Successive edits to an antibody Fv modeled against a SWIM-type domain-containing protein

The target is a SWIM-type domain-containing protein from Micromonosporaceae.

Target sequence: MRLSFDPEEPPEDPPAECVSPTVWRLSYRLHRSHQLAVADRCTCGDPFPCSSRRLVERGFLAALGVNTEVGRPGDLLDRLTQEER

Starting heavy and light chains, each numbered sequentially: VH: EVQLQESGPSLVKPSQTLSLTCSVTGDSITSPYLSWIRKFPGNKLEYMGYIYGAELTYYHPSLKSRISITRDTSKNQYYLQLNSVTTEDTATYYCARSQLLYWGQGTSVTVSS VL: DIVLTQSPATLSVTPGDSVSLSCRASQSVSNKLHWYQQKSHESPRLLIKYASQLLSGIPSRFSGSGSGTDFTLSINSVETEDFGMYFCQQSKQLPRTFGGGTKLEIK

All complexes described here are computed models, and every binding outcome is a prediction drawn from them, not a measurement.

Trial 1 introduces light S56A, in CDR-L2. Predicted affinity for the target is maintained. The serine has no persistent contact with the target, while the alanine rests against target A39. This small nonpolar contact appears to add little, and the starting design remains the incumbent.

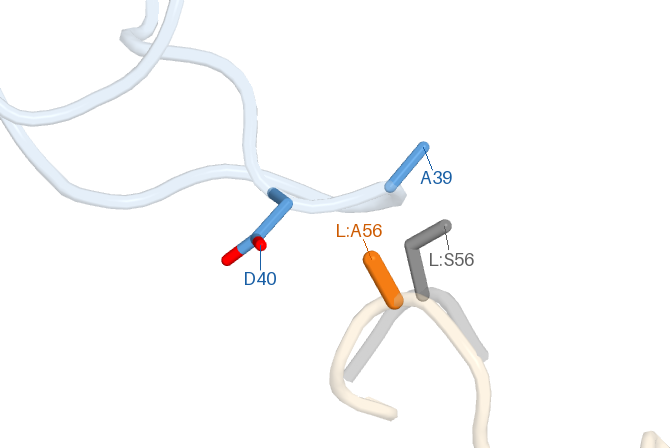
Light S56A near target A39 and D40, with the old binder laid onto the new pose and, as in all close-ups, the old side chain gray, the new one orange and target residues blue. Each close-up shows one of several predicted models, with close polar atoms joined by dashes; the text counts only contacts that most of the models share.

When heavy L56A, in CDR-H2, is modeled in trial 2, the complex is stabilized. The leucine lies against target M1, L3 and V66, and the alanine keeps only L3. However, heavy Y52 now also reaches target L3, and heavy E55 forms a backbone-to-backbone hydrogen bond with target M1. The smaller side chain plausibly lets the start of the target chain settle closer to the loop, outweighing the lost hydrophobic contact. This design becomes the incumbent.

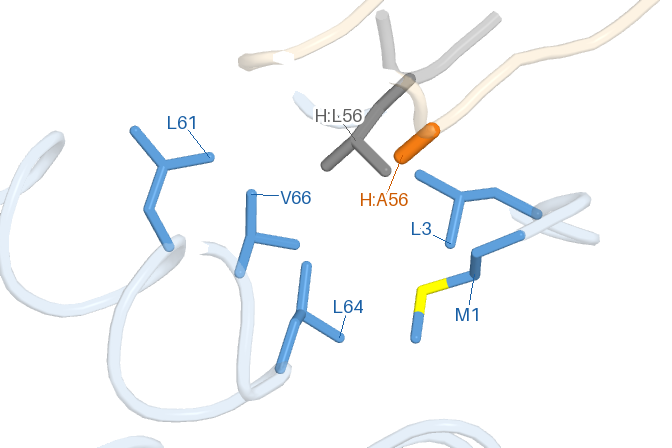
Heavy L56A with target M1, L3, L61, L64 and V66.

Trial 3 makes light Y50L, in CDR-L2, which probably leaves the binder holding the target less tightly in the model. The tyrosine both lies against target E9 and hydrogen-bonds to it. Leucine has no donor to offer a carboxylate and makes no lasting contact. Light K49 also loses target L36, and light S56 loses target D40. The edit is dropped.

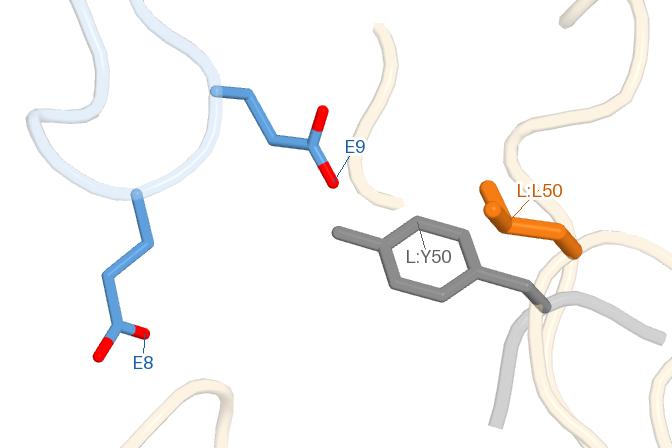
Light Y50L with target E8 and E9.

Trial 4 tests heavy S98N, in CDR-H3, and predicted affinity holds steady. The serine only grazes target E8, and the asparagine grazes E8 and P49. Neither small polar side chain seems close enough for a useful interaction, and the incumbent stands.

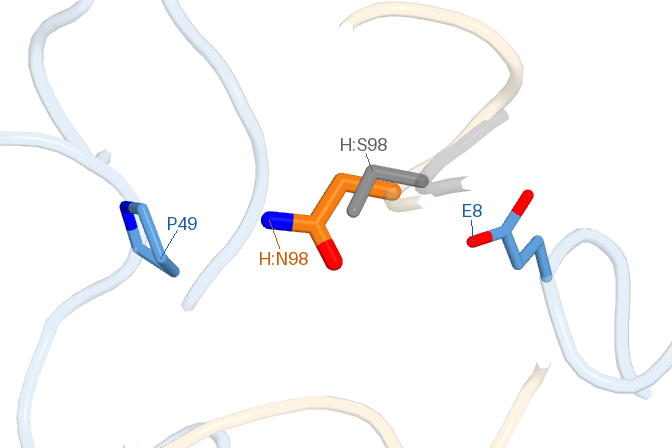
Heavy S98N with target E8 and P49.

With light K49V, a framework edit, the modeled complex in trial 5 is essentially unaffected. The lysine lies against L36 on a target strand, which the shorter valine hardly reaches. That contact appears to contribute little by itself. The incumbent keeps its lysine.

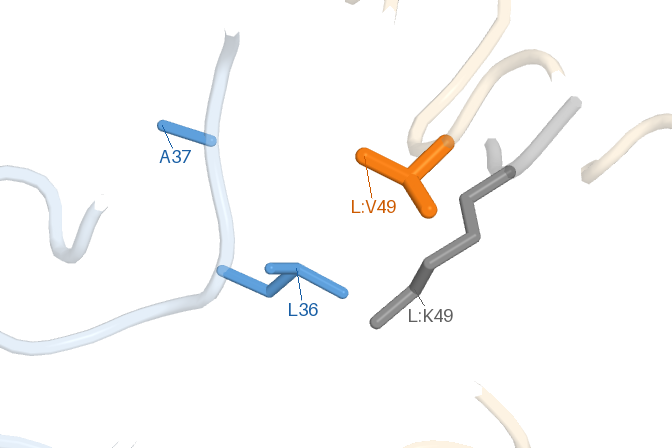
Light K49V with target L36 and A37.

In trial 6, light Y50M is expected to leave the binder attached less tightly. Methionine, like leucine, gives up both the hydrogen bond and the packing with target E9. New contacts of heavy Y52 with target E57 and heavy L101 with target L36 do not compensate. The two substitutions together suggest that a hydrophobic side chain is not enough here, although they do not separate the role of the ring from that of the hydroxyl. The tyrosine is retained.

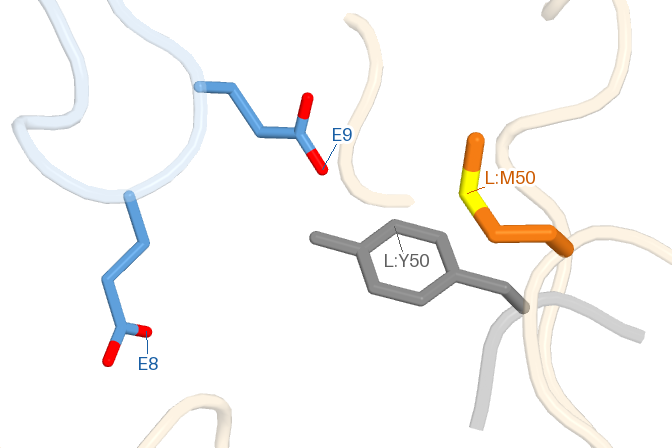
Light Y50M with target E8 and E9.

Trial 7 introduces heavy Y59V, in CDR-H2, with no clear change in computed affinity. The tyrosine only brushes target R2, whereas the valine sits against it, and heavy Y52 gains contact with target E57. These additions bring no evident benefit, perhaps because valine offers nothing to the charged end of an arginine. The incumbent is unchanged.

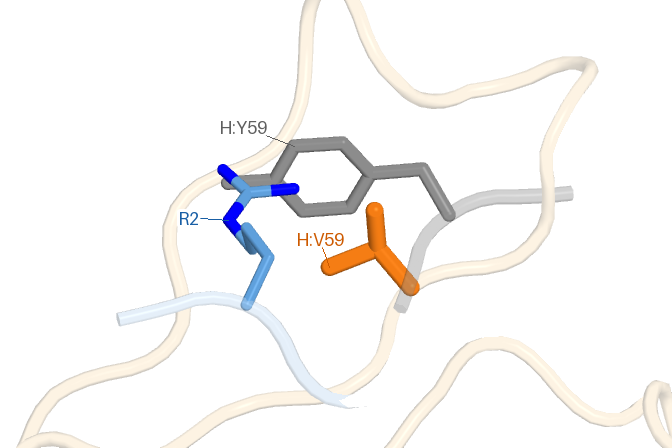
Heavy Y59V with target R2.

When trial 8 models heavy I29F, in CDR-H1, the complex is stabilized. The isoleucine has no consistent target contact. The phenylalanine reaches target P49 and the helical residues R54 and E57, and heavy A56 picks up target V66. Proline rings and the aliphatic stems of charged residues are good packing surfaces, so the gain likely comes from engaging a patch that isoleucine leaves unused. The edit joins the incumbent.

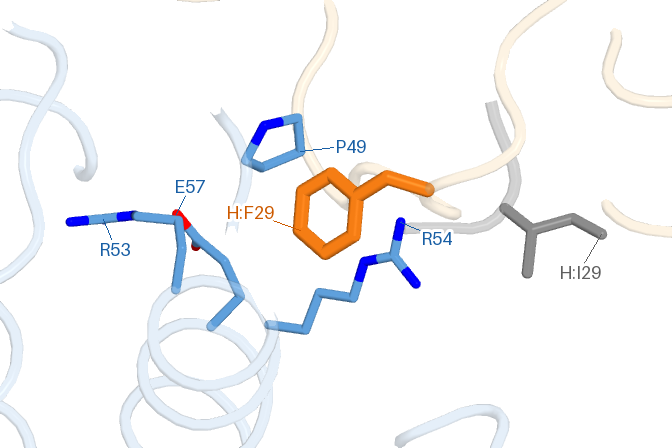
Heavy I29F with target P49, R53, R54 and E57, the old binder laid onto the new pose.

Trial 9 makes heavy Q99Y, in CDR-H3, and the binder is predicted to grip the target more tightly. The glutamine lies against target E8 and hydrogen-bonds to it through its own backbone. Tyrosine preserves both interactions and extends to target L36 and F48. Its ring probably helps by covering these hydrophobic side chains at no cost to the existing contact. This design is the new incumbent.

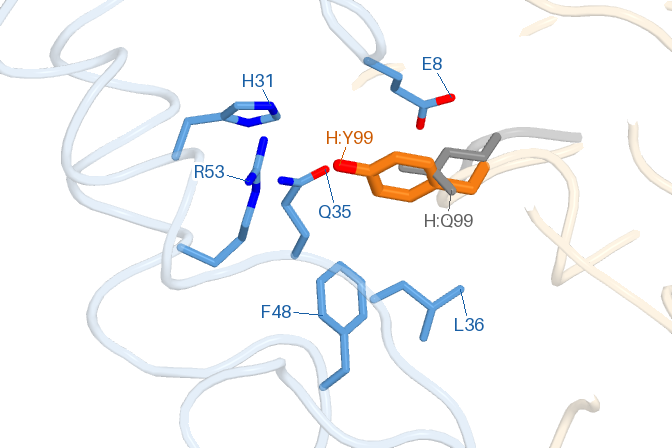
Heavy Q99Y with target E8, H31, Q35, L36, F48 and R53.

Trial 10 tests light L94R, in CDR-L3. Predicted affinity falls sharply. The leucine sits against target F5 and D6. Arginine keeps these contacts, adds S4 and hydrogen-bonds to the target backbone at L3, S4 and F5, but the surrounding interface shifts. Heavy Y33 trades its hydrogen bond to target D6 for one to E8, and light R96 gains contact with target E8. Heavy Y50 loses target L3, and heavy Y52 loses target F60. The long, charged side chain seems to form its new bonds at the expense of the fit around this target loop. The edit is discarded.

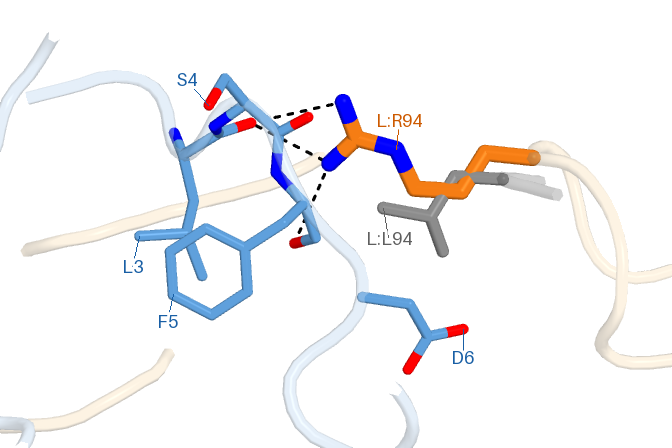
Light L94R with target L3, S4, F5 and D6.

With heavy L101R, in CDR-H3, the modeled complex in trial 11 becomes more stable. The leucine touches target L36. Arginine maintains that contact and adds a salt bridge to target D40, a pairing that suits its aliphatic stem and cationic tip. CDR-L2 also engages this stretch: light Q53 meets target A37, light L54 forms a backbone-to-backbone hydrogen bond with target A39, and the light S56 backbone bonds to target D40. The salt bridge may hold the segment in place for these contacts. The edit is carried into the incumbent.

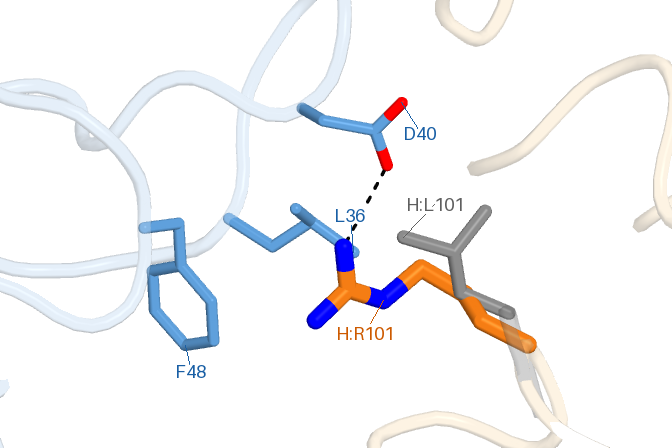
Heavy L101R with target L36, D40 and F48.

In trial 12, light L94E is expected to leave the binder holding the target far less tightly. The model yields no reliable pose, so nothing can be said about what replaces the leucine's contacts with target F5 and D6. A carboxylate beside target D6 could be repelled, but arginine also fares badly here. The simpler inference is that the site beside target F5 favors a nonpolar residue over either charge. The leucine stays.

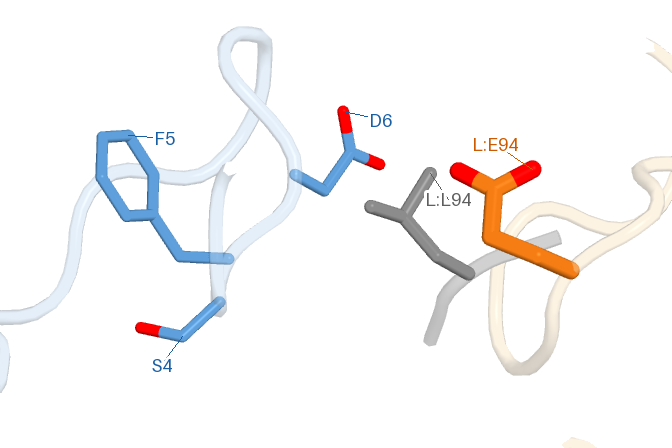
Light L94E with target S4, F5 and D6.

Trial 13 introduces heavy A54K, in CDR-H2, and predicted affinity is maintained. The alanine has no regular target contact, and the lysine only skims target V66. With no acidic partner engaged, the added charge presumably remains in solvent. The incumbent stands.

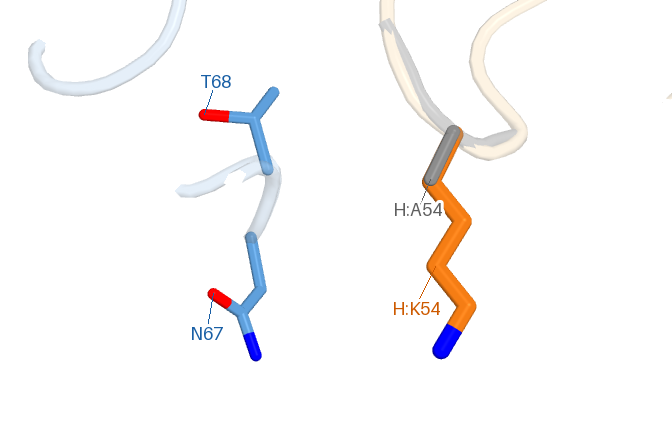
Heavy A54K with target N67 and T68.

When heavy Y52W, also in CDR-H2, is modeled in trial 14, the stability of the complex is about the same. The tyrosine lies against target L3, P7, L61 and L64 and hydrogen-bonds to target E57. Tryptophan loses that bond but covers the same hydrophobic residues, along with target F5 and F60. Elsewhere, light K49 gains a salt bridge to target E8, while heavy Y33 and T57 lose their hydrogen bonds to target D6 and R2, respectively, and light Y50 no longer packs against target E9. Gains and losses appear to cancel, and the incumbent keeps its tyrosine.

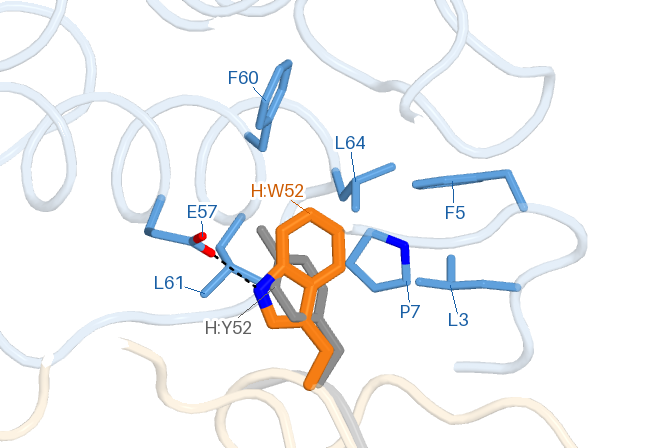
Heavy Y52W with target L3, F5, P7, E57, F60, L61 and L64.

Trial 15 makes heavy T57V, in CDR-H2, which probably leaves the modeled binding just as tight. Valine has a shape similar to threonine and preserves the backbone-to-backbone hydrogen bonds with target M1 and L3, losing only the hydrogen bond to target R2. The main chain therefore seems to matter more here than the hydroxyl. The edit is not adopted.

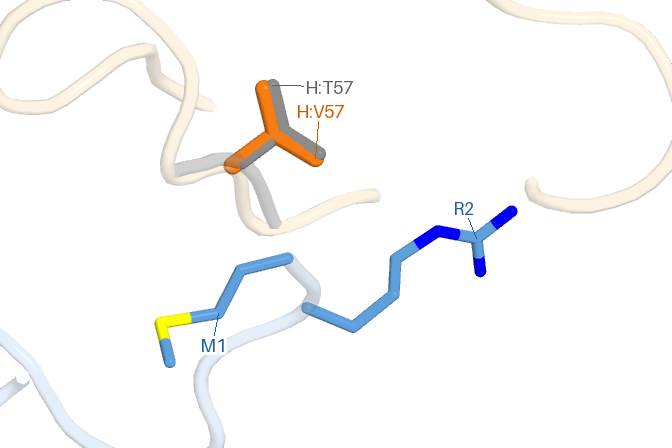
Heavy T57V with target M1 and R2.

Trial 16 tests heavy F29Y, and computed affinity is little changed. In the incumbent, the phenylalanine rests on target P49 and R54, and the tyrosine does the same. Its hydroxyl finds no evident partner, and the incumbent is retained.

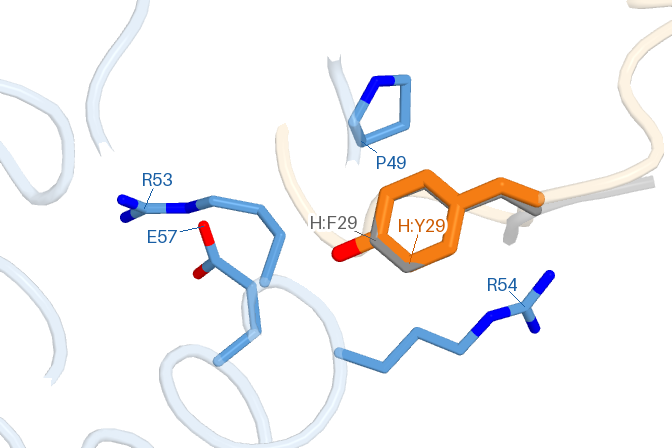
Heavy F29Y with target P49, R53, R54 and E57.

With heavy Y52S, the modeled complex in trial 17 is destabilized. Serine scarcely reaches target L3 and gives up target P7, L61 and L64, as well as the hydrogen bond to target E57. Heavy F29 loses target R54, heavy T57 its bond to target R2, and light K49 its contact with target L36, while heavy Y102 gains a hydrogen bond to target D40. Because tryptophan is tolerated without the bond to target E57, the uncovered hydrophobic surface is the likelier cause. The edit is dropped.

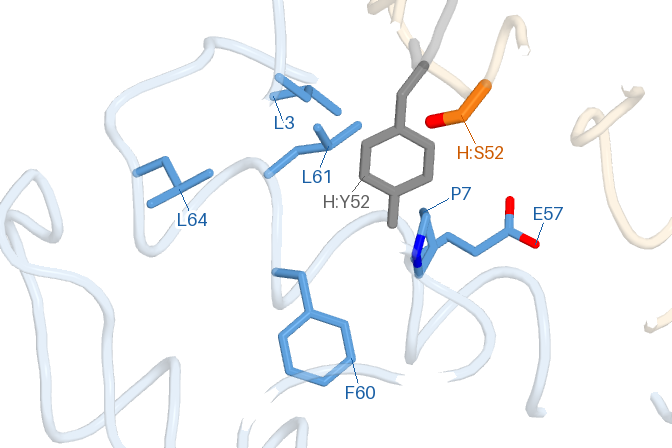
Heavy Y52S with target L3, P7, E57, F60, L61 and L64.

In trial 18, heavy F29L is predicted to leave the binder attached about as tightly as the incumbent. Leucine keeps the contact with target R54 but not P49, and heavy T57 loses its hydrogen bond to target R2. An aromatic ring thus appears unnecessary. Phenylalanine, tyrosine and leucine all reach target R54, whereas the original isoleucine does not, which may explain the pattern. The incumbent is kept.

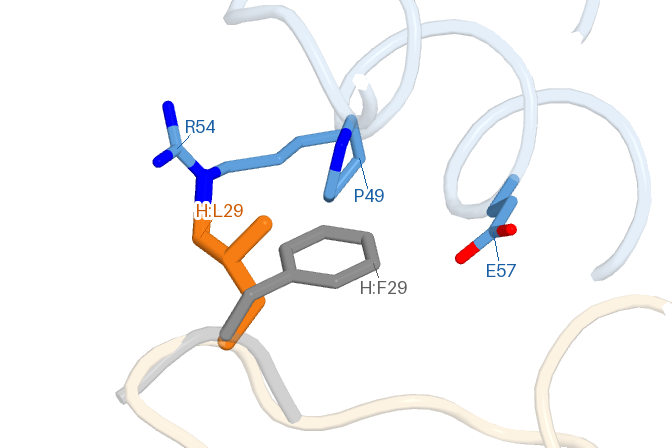
Heavy F29L with target P49, R54 and E57.

The best design overall is the incumbent established in trial 11. It carries heavy I29F, L56A, Q99Y and L101R with the original light chain. It is predicted to bind far better than the starting design, and its interface is modeled with confidence.

Final sequences: VH: EVQLQESGPSLVKPSQTLSLTCSVTGDSFTSPYLSWIRKFPGNKLEYMGYIYGAEATYYHPSLKSRISITRDTSKNQYYLQLNSVTTEDTATYYCARSYLRYWGQGTSVTVSS VL: DIVLTQSPATLSVTPGDSVSLSCRASQSVSNKLHWYQQKSHESPRLLIKYASQLLSGIPSRFSGSGSGTDFTLSINSVETEDFGMYFCQQSKQLPRTFGGGTKLEIK

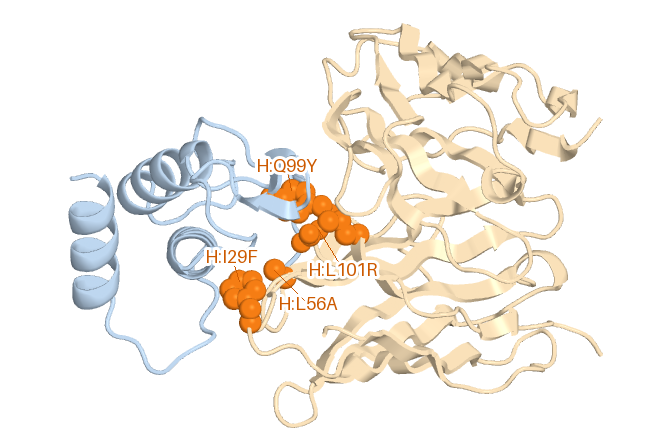
The whole final complex, with the target pale blue, the binder pale orange and side chains that differ from the start shown as orange spheres.

The predictions favor a binder that follows the target's N-terminal loop closely while covering the neighboring helix and strand surfaces. Along that loop, they favor a small side chain at heavy 56, with heavy E55 and T57 bonding to the target backbone, a nonpolar leucine at light 94 beside target F5, and a tyrosine at light 50 for target E9. In the final model, heavy Y33 and light R96 also engage target D6, heavy Y50 lies against target L3 and P7, and light K32 and S91 engage target E9, although no trial edits these residues.

Where the loop meets the helical surface, the models prefer a large aromatic residue at heavy 52, either tyrosine or tryptophan, over target L3, P7, L61 and L64. Heavy 29 benefits from a side chain that reaches target R54, as phenylalanine, tyrosine and leucine do. In CDR-H3, the favored residues are tyrosine at heavy 99, against target L36 and F48, and arginine at heavy 101, spanning target L36 and D40.

The predictions argue against a charge of either sign at light 94, an aliphatic replacement for light Y50, and a small polar residue at heavy 52. The edits tried at light 49 and 56 and at heavy 54, 57, 59 and 98 make little difference. Additional contacts do not in themselves predict tighter binding, and they appear most useful when they extend the interface without disturbing the fit around the target's N-terminal loop.